The target was a bacterial DUF427 domain-containing protein, with the sequence: MESVWDYPRPPRVEPVRKRVTIVHAGQTIVDSDRCLRVLETSHPPVYYVPRDDIAEGVLEPGEGRSYCEFKGVAGYWDLVVGGTRVPQAGWSYERPVPAYAEIEGFVAFYPSRVDECRVGGERVVPQEGDFYGGWITPEITGPFKGGPGTRGW

Its binding site combined exposed strands with neighboring loops. The binder was a 120-residue nanobody that started as: QVQLQESGGGLVQAGGSLRLSCAASGSISNINPDGWYRQAPGKQRELVAHSIGGSYIDYADSVKGRFTISRDNAKNTVYLQMNSLKPEDTAVYYCNALVMVRPYFGYDYWGQGTQVTVSS

Predicted starting complex, target first:
Amino acid sequence: MESVWDYPRPPRVEPVRKRVTIVHAGQTIVDSDRCLRVLETSHPPVYYVPRDDIAEGVLEPGEGRSYCEFKGVAGYWDLVVGGTRVPQAGWSYERPVPAYAEIEGFVAFYPSRVDECRVGGERVVPQEGDFYGGWITPEITGPFKGGPGTRGW
Amino acid sequence: QVQLQESGGGLVQAGGSLRLSCAASGSISNINPDGWYRQAPGKQRELVAHSIGGSYIDYADSVKGRFTISRDNAKNTVYLQMNSLKPEDTAVYYCNALVMVRPYFGYDYWGQGTQVTVSS
Repeated sequence: MESVWDYPRPPRVEPVRKRVTIVHAGQTIVDSDRCLRVLETSHPPVYYVPRDDIAEGVLEPGEGRSYCEFKGVAGYWDLVVGGTRVPQAGWSYERPVPAYAEIEGFVAFYPSRVDECRVGGERVVPQEGDFYGGWITPEITGPFKGGPGTRGW
Repeated sequence: QVQLQESGGGLVQAGGSLRLSCAASGSISNINPDGWYRQAPGKQRELVAHSIGGSYIDYADSVKGRFTISRDNAKNTVYLQMNSLKPEDTAVYYCNALVMVRPYFGYDYWGQGTQVTVSS
């Protein structure tokens, strides 16, 4: 069992030793054993997929940017699969601050905006709150930021 | 509506300096100044410098030590001081502002661009 309250701030990046899959519109868009994950206090892990392990042609630049005081500025990706477009399905840091250089160009996906995410065969439950993209699996324990009454966590 | 107006471009000899300005107009109390991008003929638009939240500043490697981004909040204006200019700095320079619609998230707005030409 992993408590998200034992995760550090500033966030830690670590390799994922398990296979990660993402399926959308009947297509496997990610099947990777080379992902990284980011661990931050109060959040489920966020999984970052190397670009080469994402299916060709499914990502198009999306609108908007966000910034993280620790990692820098993120840009967004739309997912285009099977004639459908999912706006802002994922994000990446193309110029992260040096402490987070490991995730440069990796894409994180919102589990709530794709059909299915799995880590080591376990189905992912999305973190609550439309802004956060944490991946909840059975060994991860909260309480999690993102629900009512959790602003400021 | 946010409008961005660049000024300060022009023709300059190599080794010279220019200072670009970008003023934002409209309701601007929540505009986060973002940065400067440039586009040379036949190339994609590239980051030159950006400043998010006042504490996060990033420069393209090709301009580090020569260009400085700064801001005057009272005038809602961002600047790019360009020193030691080289012919490869020749491009149209675009101001970019991030207009926040939620905490830490916003949409890009772009100016029309100002030409900088550096002669050898």

Residues are numbered sequentially along each chain, not by an antibody scheme. All structures and binding outcomes were computed rather than measured.

The binder's CDR3 loop lay along a target strand, with Tyr104 and Gly106 forming backbone hydrogen bonds to target Tyr67 and Arg65, respectively. Its CDR2 loop met target Val73, Arg95 and Val97. Each trial mutated the baseline, meaning the best design so far, and was compared with it.

Trial 1 changed Ile52 to Leu and Tyr56 to Asp in CDR2, and predicted affinity was far lower. Ile52 had rested against target Tyr67 and Val73, and Tyr56 against target Val97. The variant could not be placed reliably. Putting a charge beside a nonpolar valine may have been costly, but neither mutation was tested alone.

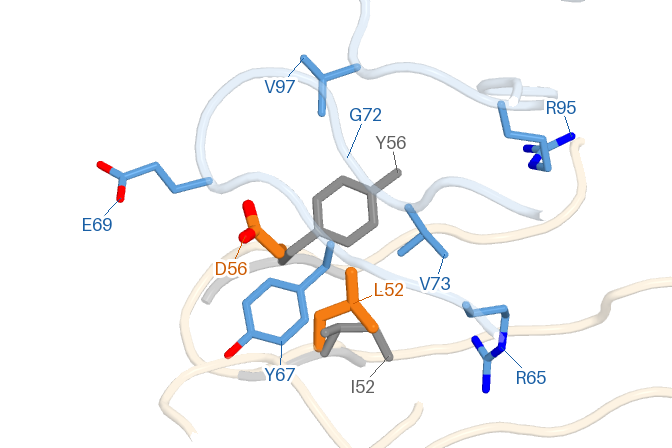
Ile52 to Leu and Tyr56 to Asp are overlaid on the baseline pose near target Tyr67, Val73 and Val97, with old side chains gray, new ones orange and target residues blue. These views use one predicted model apiece and draw its polar contacts as dashes; only those that persist from model to model count as bonds in the text.

In trial 2, Ile52 became Phe, and the design ranked about the same. The ring touched target Tyr67 and Val73 just as isoleucine had, so the extra bulk found no new partner. The baseline stayed.

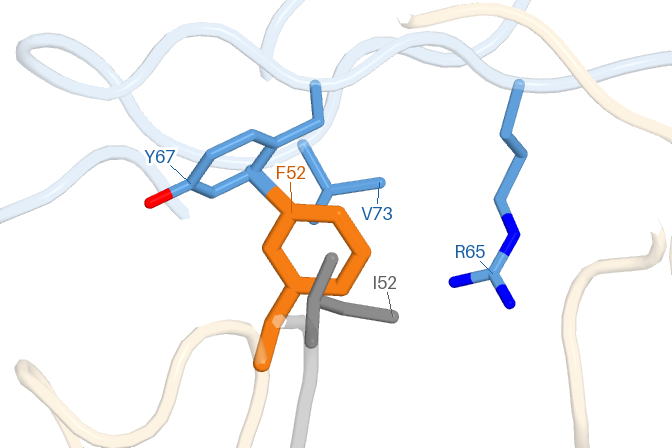
Ile52 to Phe is shown with target Arg65, Tyr67 and Val73.

Trial 3 combined Asp34 to Tyr in CDR1 with Asn96 to Glu and Tyr107 to Arg in CDR3. Computed binding went down sharply, leaving no dependable model of the complex. Asp34 had lacked a steady contact, Asn96 had hydrogen-bonded to target Arg65, and Tyr107 had lain against target Glu63 and Gly64. The new charges looked complementary to the target's, but such pairing also requires suitable geometry.

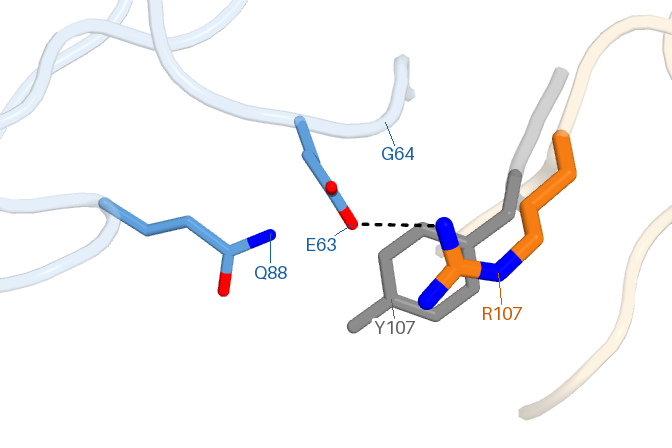
Tyr107 to Arg is shown with target Glu63, Gly64 and Gln88.

Changing Asn32 to Tyr in trial 4 left predicted affinity essentially unchanged. Neither side chain at this CDR1 position touched the target consistently, and the mutation was not kept.

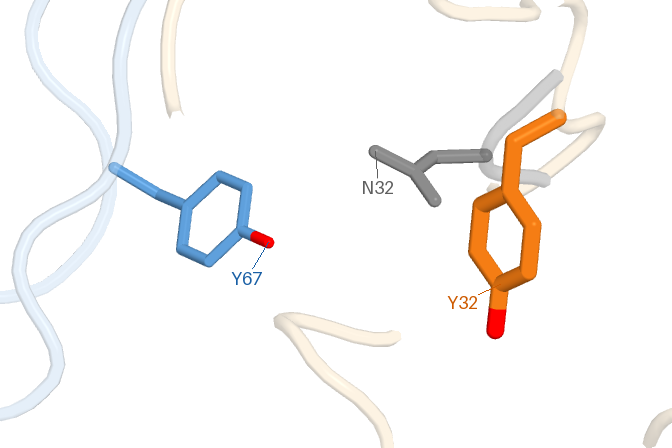
Asn32 to Tyr is shown with target Tyr67.

With Tyr104 to Phe and Gly106 to Pro, trial 5 ranked far lower. Both positions had paired with the target's backbone, and the binding mode was now uncertain. Phenylalanine only removes a hydroxyl, whereas proline restricts the backbone and has no amide hydrogen to donate. Proline was therefore the likelier cause, though this pair could not establish it.

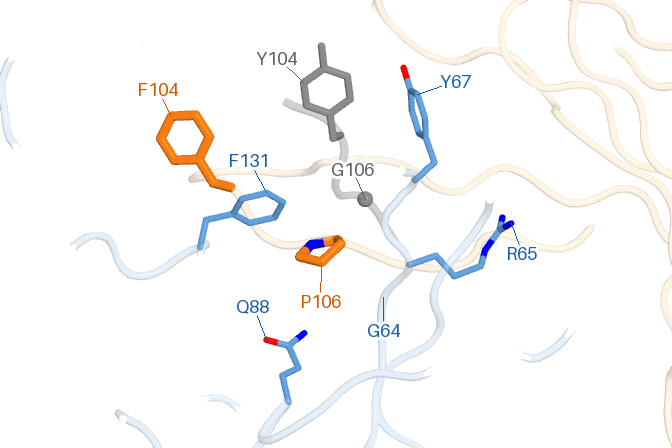
Tyr104 to Phe and Gly106 to Pro are overlaid on the baseline pose near target Arg65, Tyr67 and Phe131.

Trial 6 introduced Ile52 to Leu, Asp58 to Asn and Tyr104 to Phe, and computed binding fell steeply. No convincing complex emerged. Asp58 in CDR2 had formed a salt bridge with target Arg95, which neutral asparagine cannot reproduce. That loss was a plausible cause, but the other two mutations both altered side chains lying against target Tyr67.

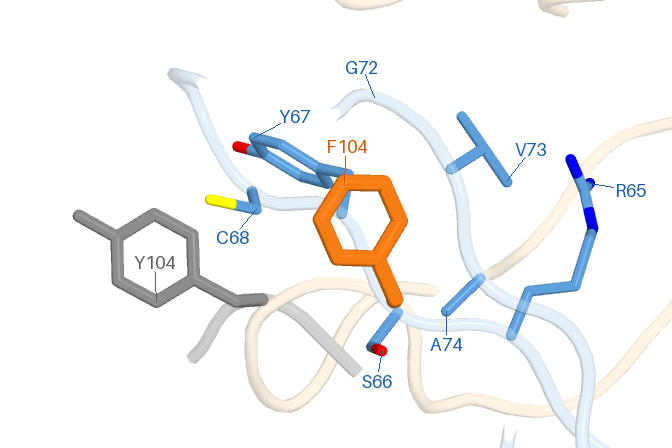
Tyr104 to Phe is overlaid on the baseline pose near target Ser66, Tyr67 and Val73.

Trial 7 changed Leu98 to Val, Phe105 to Tyr and Gly106 to Asp in CDR3. Predicted affinity was much lower, and the binder had no well-defined position. All three original residues had engaged target Arg65, with Phe105 also covering target Gly64 and Tyr76. A shorter side chain, an added hydroxyl or a replaced glycine could each have upset this fit.

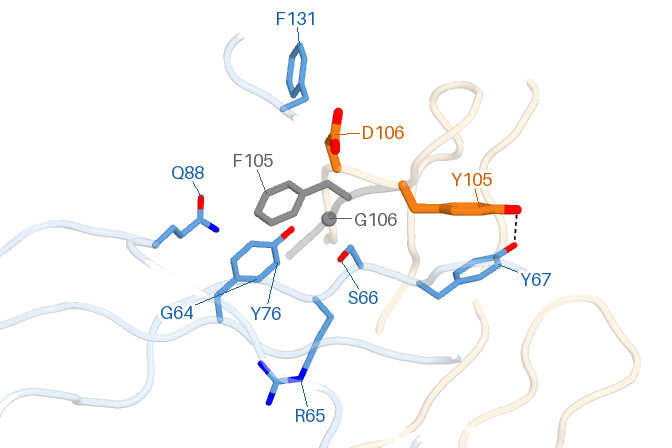
Phe105 to Tyr and Gly106 to Asp are shown with target Gly64, Arg65 and Tyr76.

Trial 8 replaced Pro33 with Leu, and the design ranked higher, becoming the baseline. Neither residue made a steady target contact, so the contacts did not explain the gain. Removing proline may have let CDR1 settle differently.

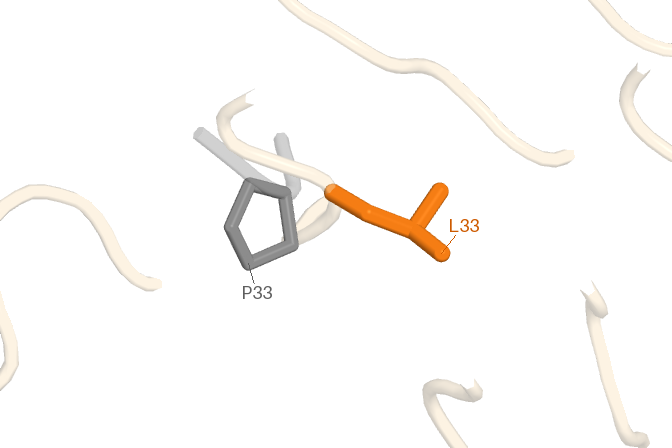
Pro33 to Leu is shown, with no target residue close enough to draw.

When trial 9 changed Gly106 to Leu, computed binding went far down. The backbone pairing with target Arg65 gave way to an uncertain pose. This single mutation suggested that the position needed glycine's small size or unusual backbone freedom, which would also fit the proline and aspartate variants.

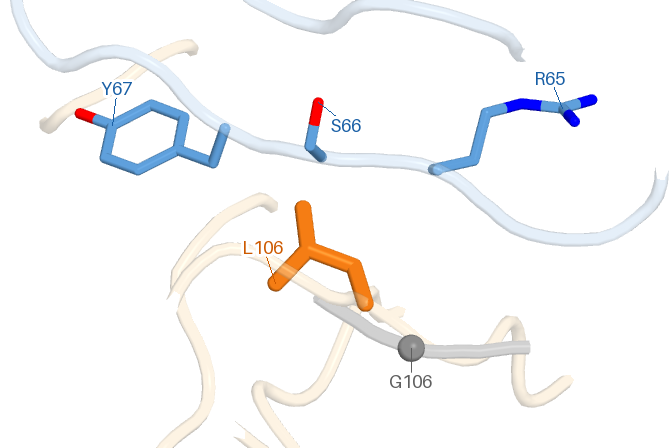
Gly106 to Leu is shown with target Arg65, Ser66 and Tyr67.

Trial 10 brought together Asn30 to Arg, Asn32 to Tyr and Tyr104 to His, and predicted affinity was higher. The two CDR1 positions had no steady contacts before or after. His104 preserved both the backbone bond and the packing with target Tyr67, while losing a contact that tyrosine had made with target Phe131. Nothing here clearly accounted for the gain, and all three mutations entered the baseline.

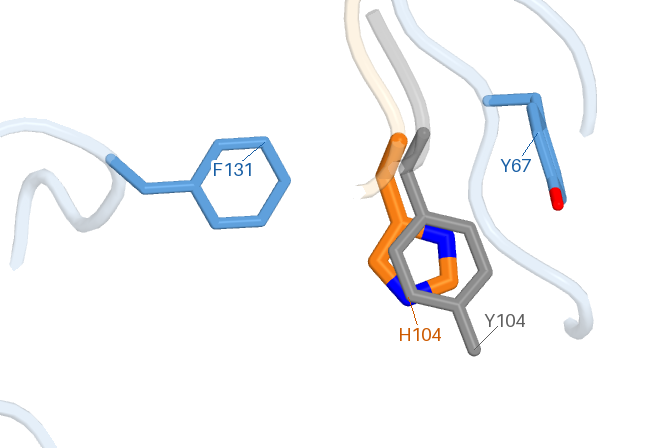
Tyr104 to His is shown with target Tyr67 and Phe131.

Trial 11 changed Gly54 to Ala, Ile57 to Thr and Tyr59 to Lys in CDR2, and computed binding held about level. Positions 54 and 57 remained without steady contacts. Tyr59 had made a backbone hydrogen bond to target Arg95, which Lys59 only grazed, while binder Gly53 gained one to target Tyr67. These changes may have offset each other, and the baseline was retained.

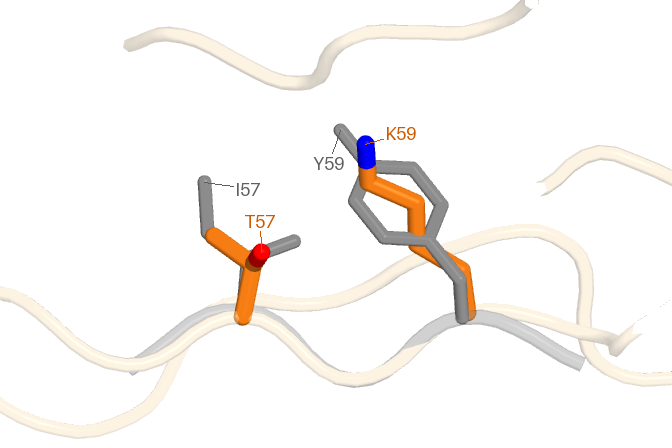
Tyr59 to Lys and Ile57 to Thr are shown, with no target residue within drawing range.

The design in trial 12, carrying Asp34 to Met, Ile52 to Phe and Tyr107 to Lys, ranked lower. Met34 gave up a salt bridge that Asp34 had by now formed with target Arg65. Lys107 lost tyrosine's contacts with target Glu63 and Gly64 and its hydrogen bond to target Gln88. Phe52 reached more target residues, and new hydrogen bonds appeared elsewhere, but His104 lost its backbone pairing with target Tyr67 and Phe105 left target Arg65 and Tyr76. The added contacts apparently could not compensate for a disturbed CDR3.

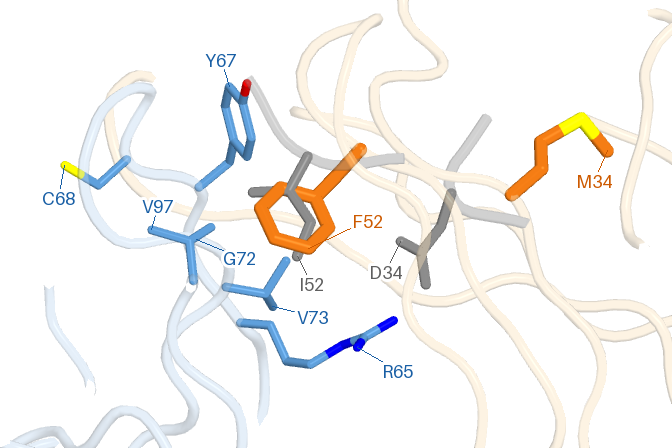
Ile52 to Phe and Asp34 to Met are shown with target Arg65, Tyr67, Val73 and Val97.

Trial 13 made the mutations Ile52 to Phe, Val99 to Ala and His104 to Tyr, and computed binding went down. Phe52 touched target Tyr67 and Val73, where isoleucine had touched Gly72 and Val73. Position 99 had no steady contact either way, and Tyr104 kept histidine's interactions with target Tyr67. These modest differences did not identify a cause.

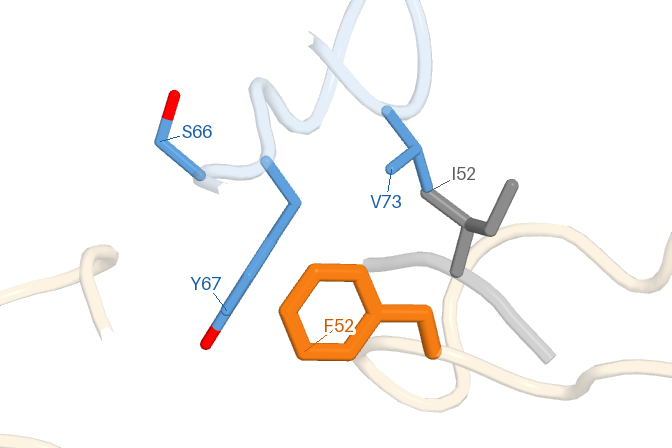
Ile52 to Phe is shown near target Ser66, Tyr67 and Val73, with the old binder overlaid on the new pose.

For trial 14, Tyr56 became Lys, Arg102 became Ile and Phe105 became Tyr. Predicted affinity was far lower, with no trustworthy pose. Removing Arg102 from beside target Arg113 might have eased charge repulsion. However, Tyr56 had covered nonpolar target Val97 and Pro98, and Phe105 had nestled among target Gly64, Arg65, Ser66, Tyr76 and Gln88. Added polarity at either position may have outweighed any relief.

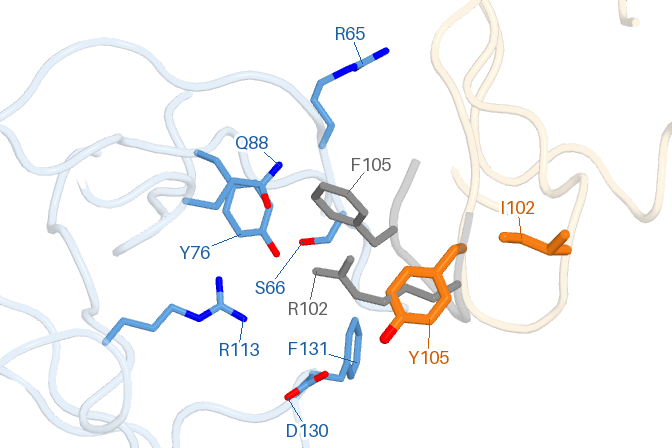
Phe105 to Tyr and Arg102 to Ile are overlaid on the baseline pose near target Arg65, Tyr76 and Arg113.

Trial 15 changed Gly53 to Arg, Met100 to Gly and Gly106 to Asp, and the design ranked much lower. Its placement was unresolved. Gly53 had lacked a steady contact, and Met100 had leaned on target Tyr67. Given the leucine result, replacing Gly106 opposite target Arg65 may have been enough to cause the drop.

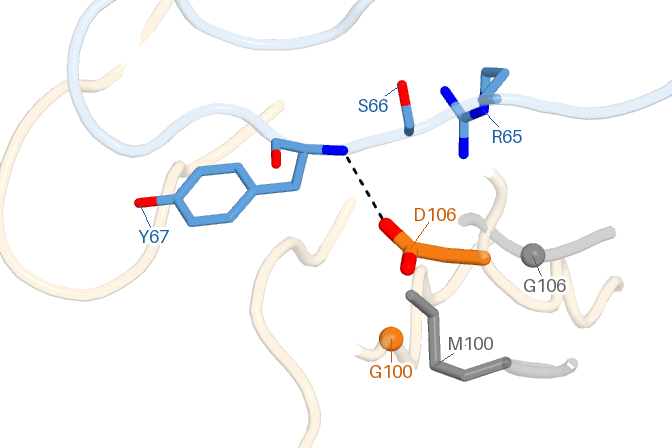
Gly106 to Asp and Met100 to Gly are shown with target Arg65, Ser66 and Tyr67.

Trial 16 tested Ile52 to Phe alone on the current baseline, and computed binding went down. Both side chains touched target Gly72 and Val73, so the contacts offered no explanation. A mutation that was neutral in trial 2 had become unfavorable in a changed background, and it may have contributed in trials 12 and 13.

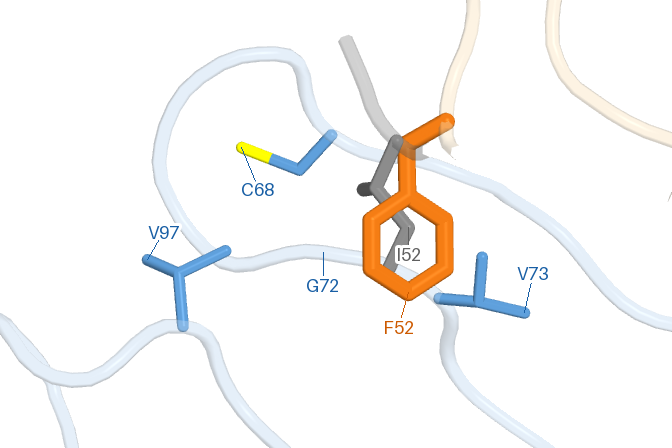
Ile52 to Phe is shown with target Gly72, Val73 and Val97.

Trial 17 paired Asp34 to Met with Met100 to Ala, and predicted affinity was higher. Position 34 lost its salt bridge to target Arg65, as Asn96 lost its hydrogen bond to the same residue, and Ala100 no longer reached target Tyr67. In exchange, binder Leu33 and Leu98 met target Val73, and Ile52 moved from target Gly72 to Tyr67. Better nonpolar packing may have outweighed the losses, though neither mutation could be credited alone. Both were kept.

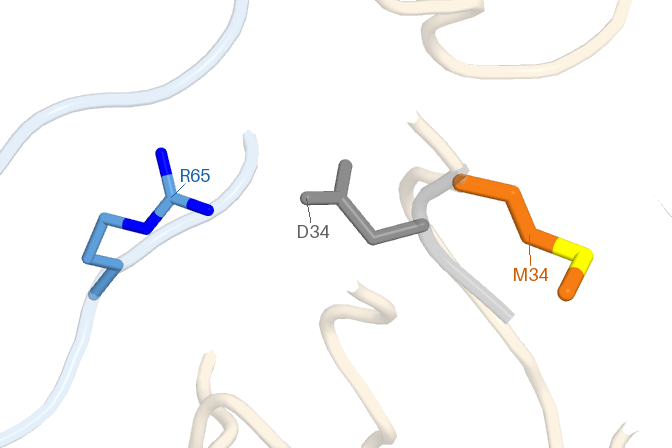
Asp34 to Met is shown with target Arg65.

This design was the best overall, ranking far higher than the start, with a confidently predicted interface. It carried Arg30, Tyr32, Leu33, Met34, Ala100 and His104 in the sequence: QVQLQESGGGLVQAGGSLRLSCAASGSISRIYLMGWYRQAPGKQRELVAHSIGGSYIDYADSVKGRFTISRDNAKNTVYLQMNSLKPEDTAVYYCNALVAVRPHFGYDYWGQGTQVTVSS

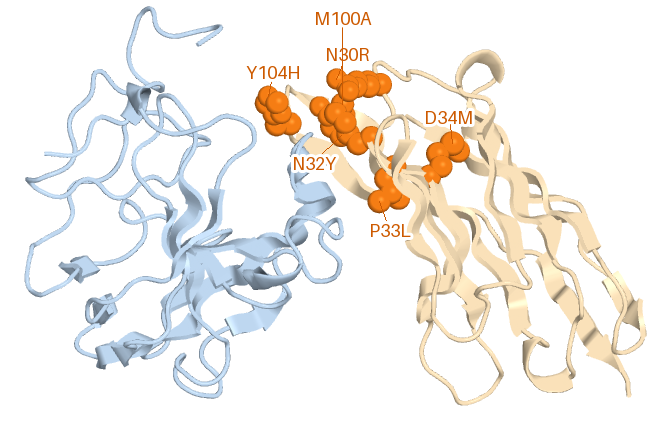
The final complex is shown with the target pale blue, the binder pale orange and side chains differing from the start as orange spheres.

The predictions favored a binder that paired its CDR3 backbone with target Arg65 and Tyr67, using glycine at position 106 and an aromatic residue such as histidine at 104. Beside these, Phe105 and Tyr107 covered target Gly64, with Phe105 extending to target Arg65 and Tyr76. Aliphatic Leu33 and Leu98 suited target Val73, Ile52 and Tyr32 lay against target Tyr67, and aromatic Tyr56 covered target Val97 and Pro98. Acidic Asp58 and Asp108 paired with target Arg95 and Arg65, respectively, while the salt bridge from position 34 appeared dispensable.

The clearest things to avoid were replacing Gly106 and, in the improved background, enlarging Ile52 to Phe. Charged residues at 56 or 107, tyrosine at 105 and a neutral residue at 58 also accompanied lower predicted affinity, but only in combination with other mutations.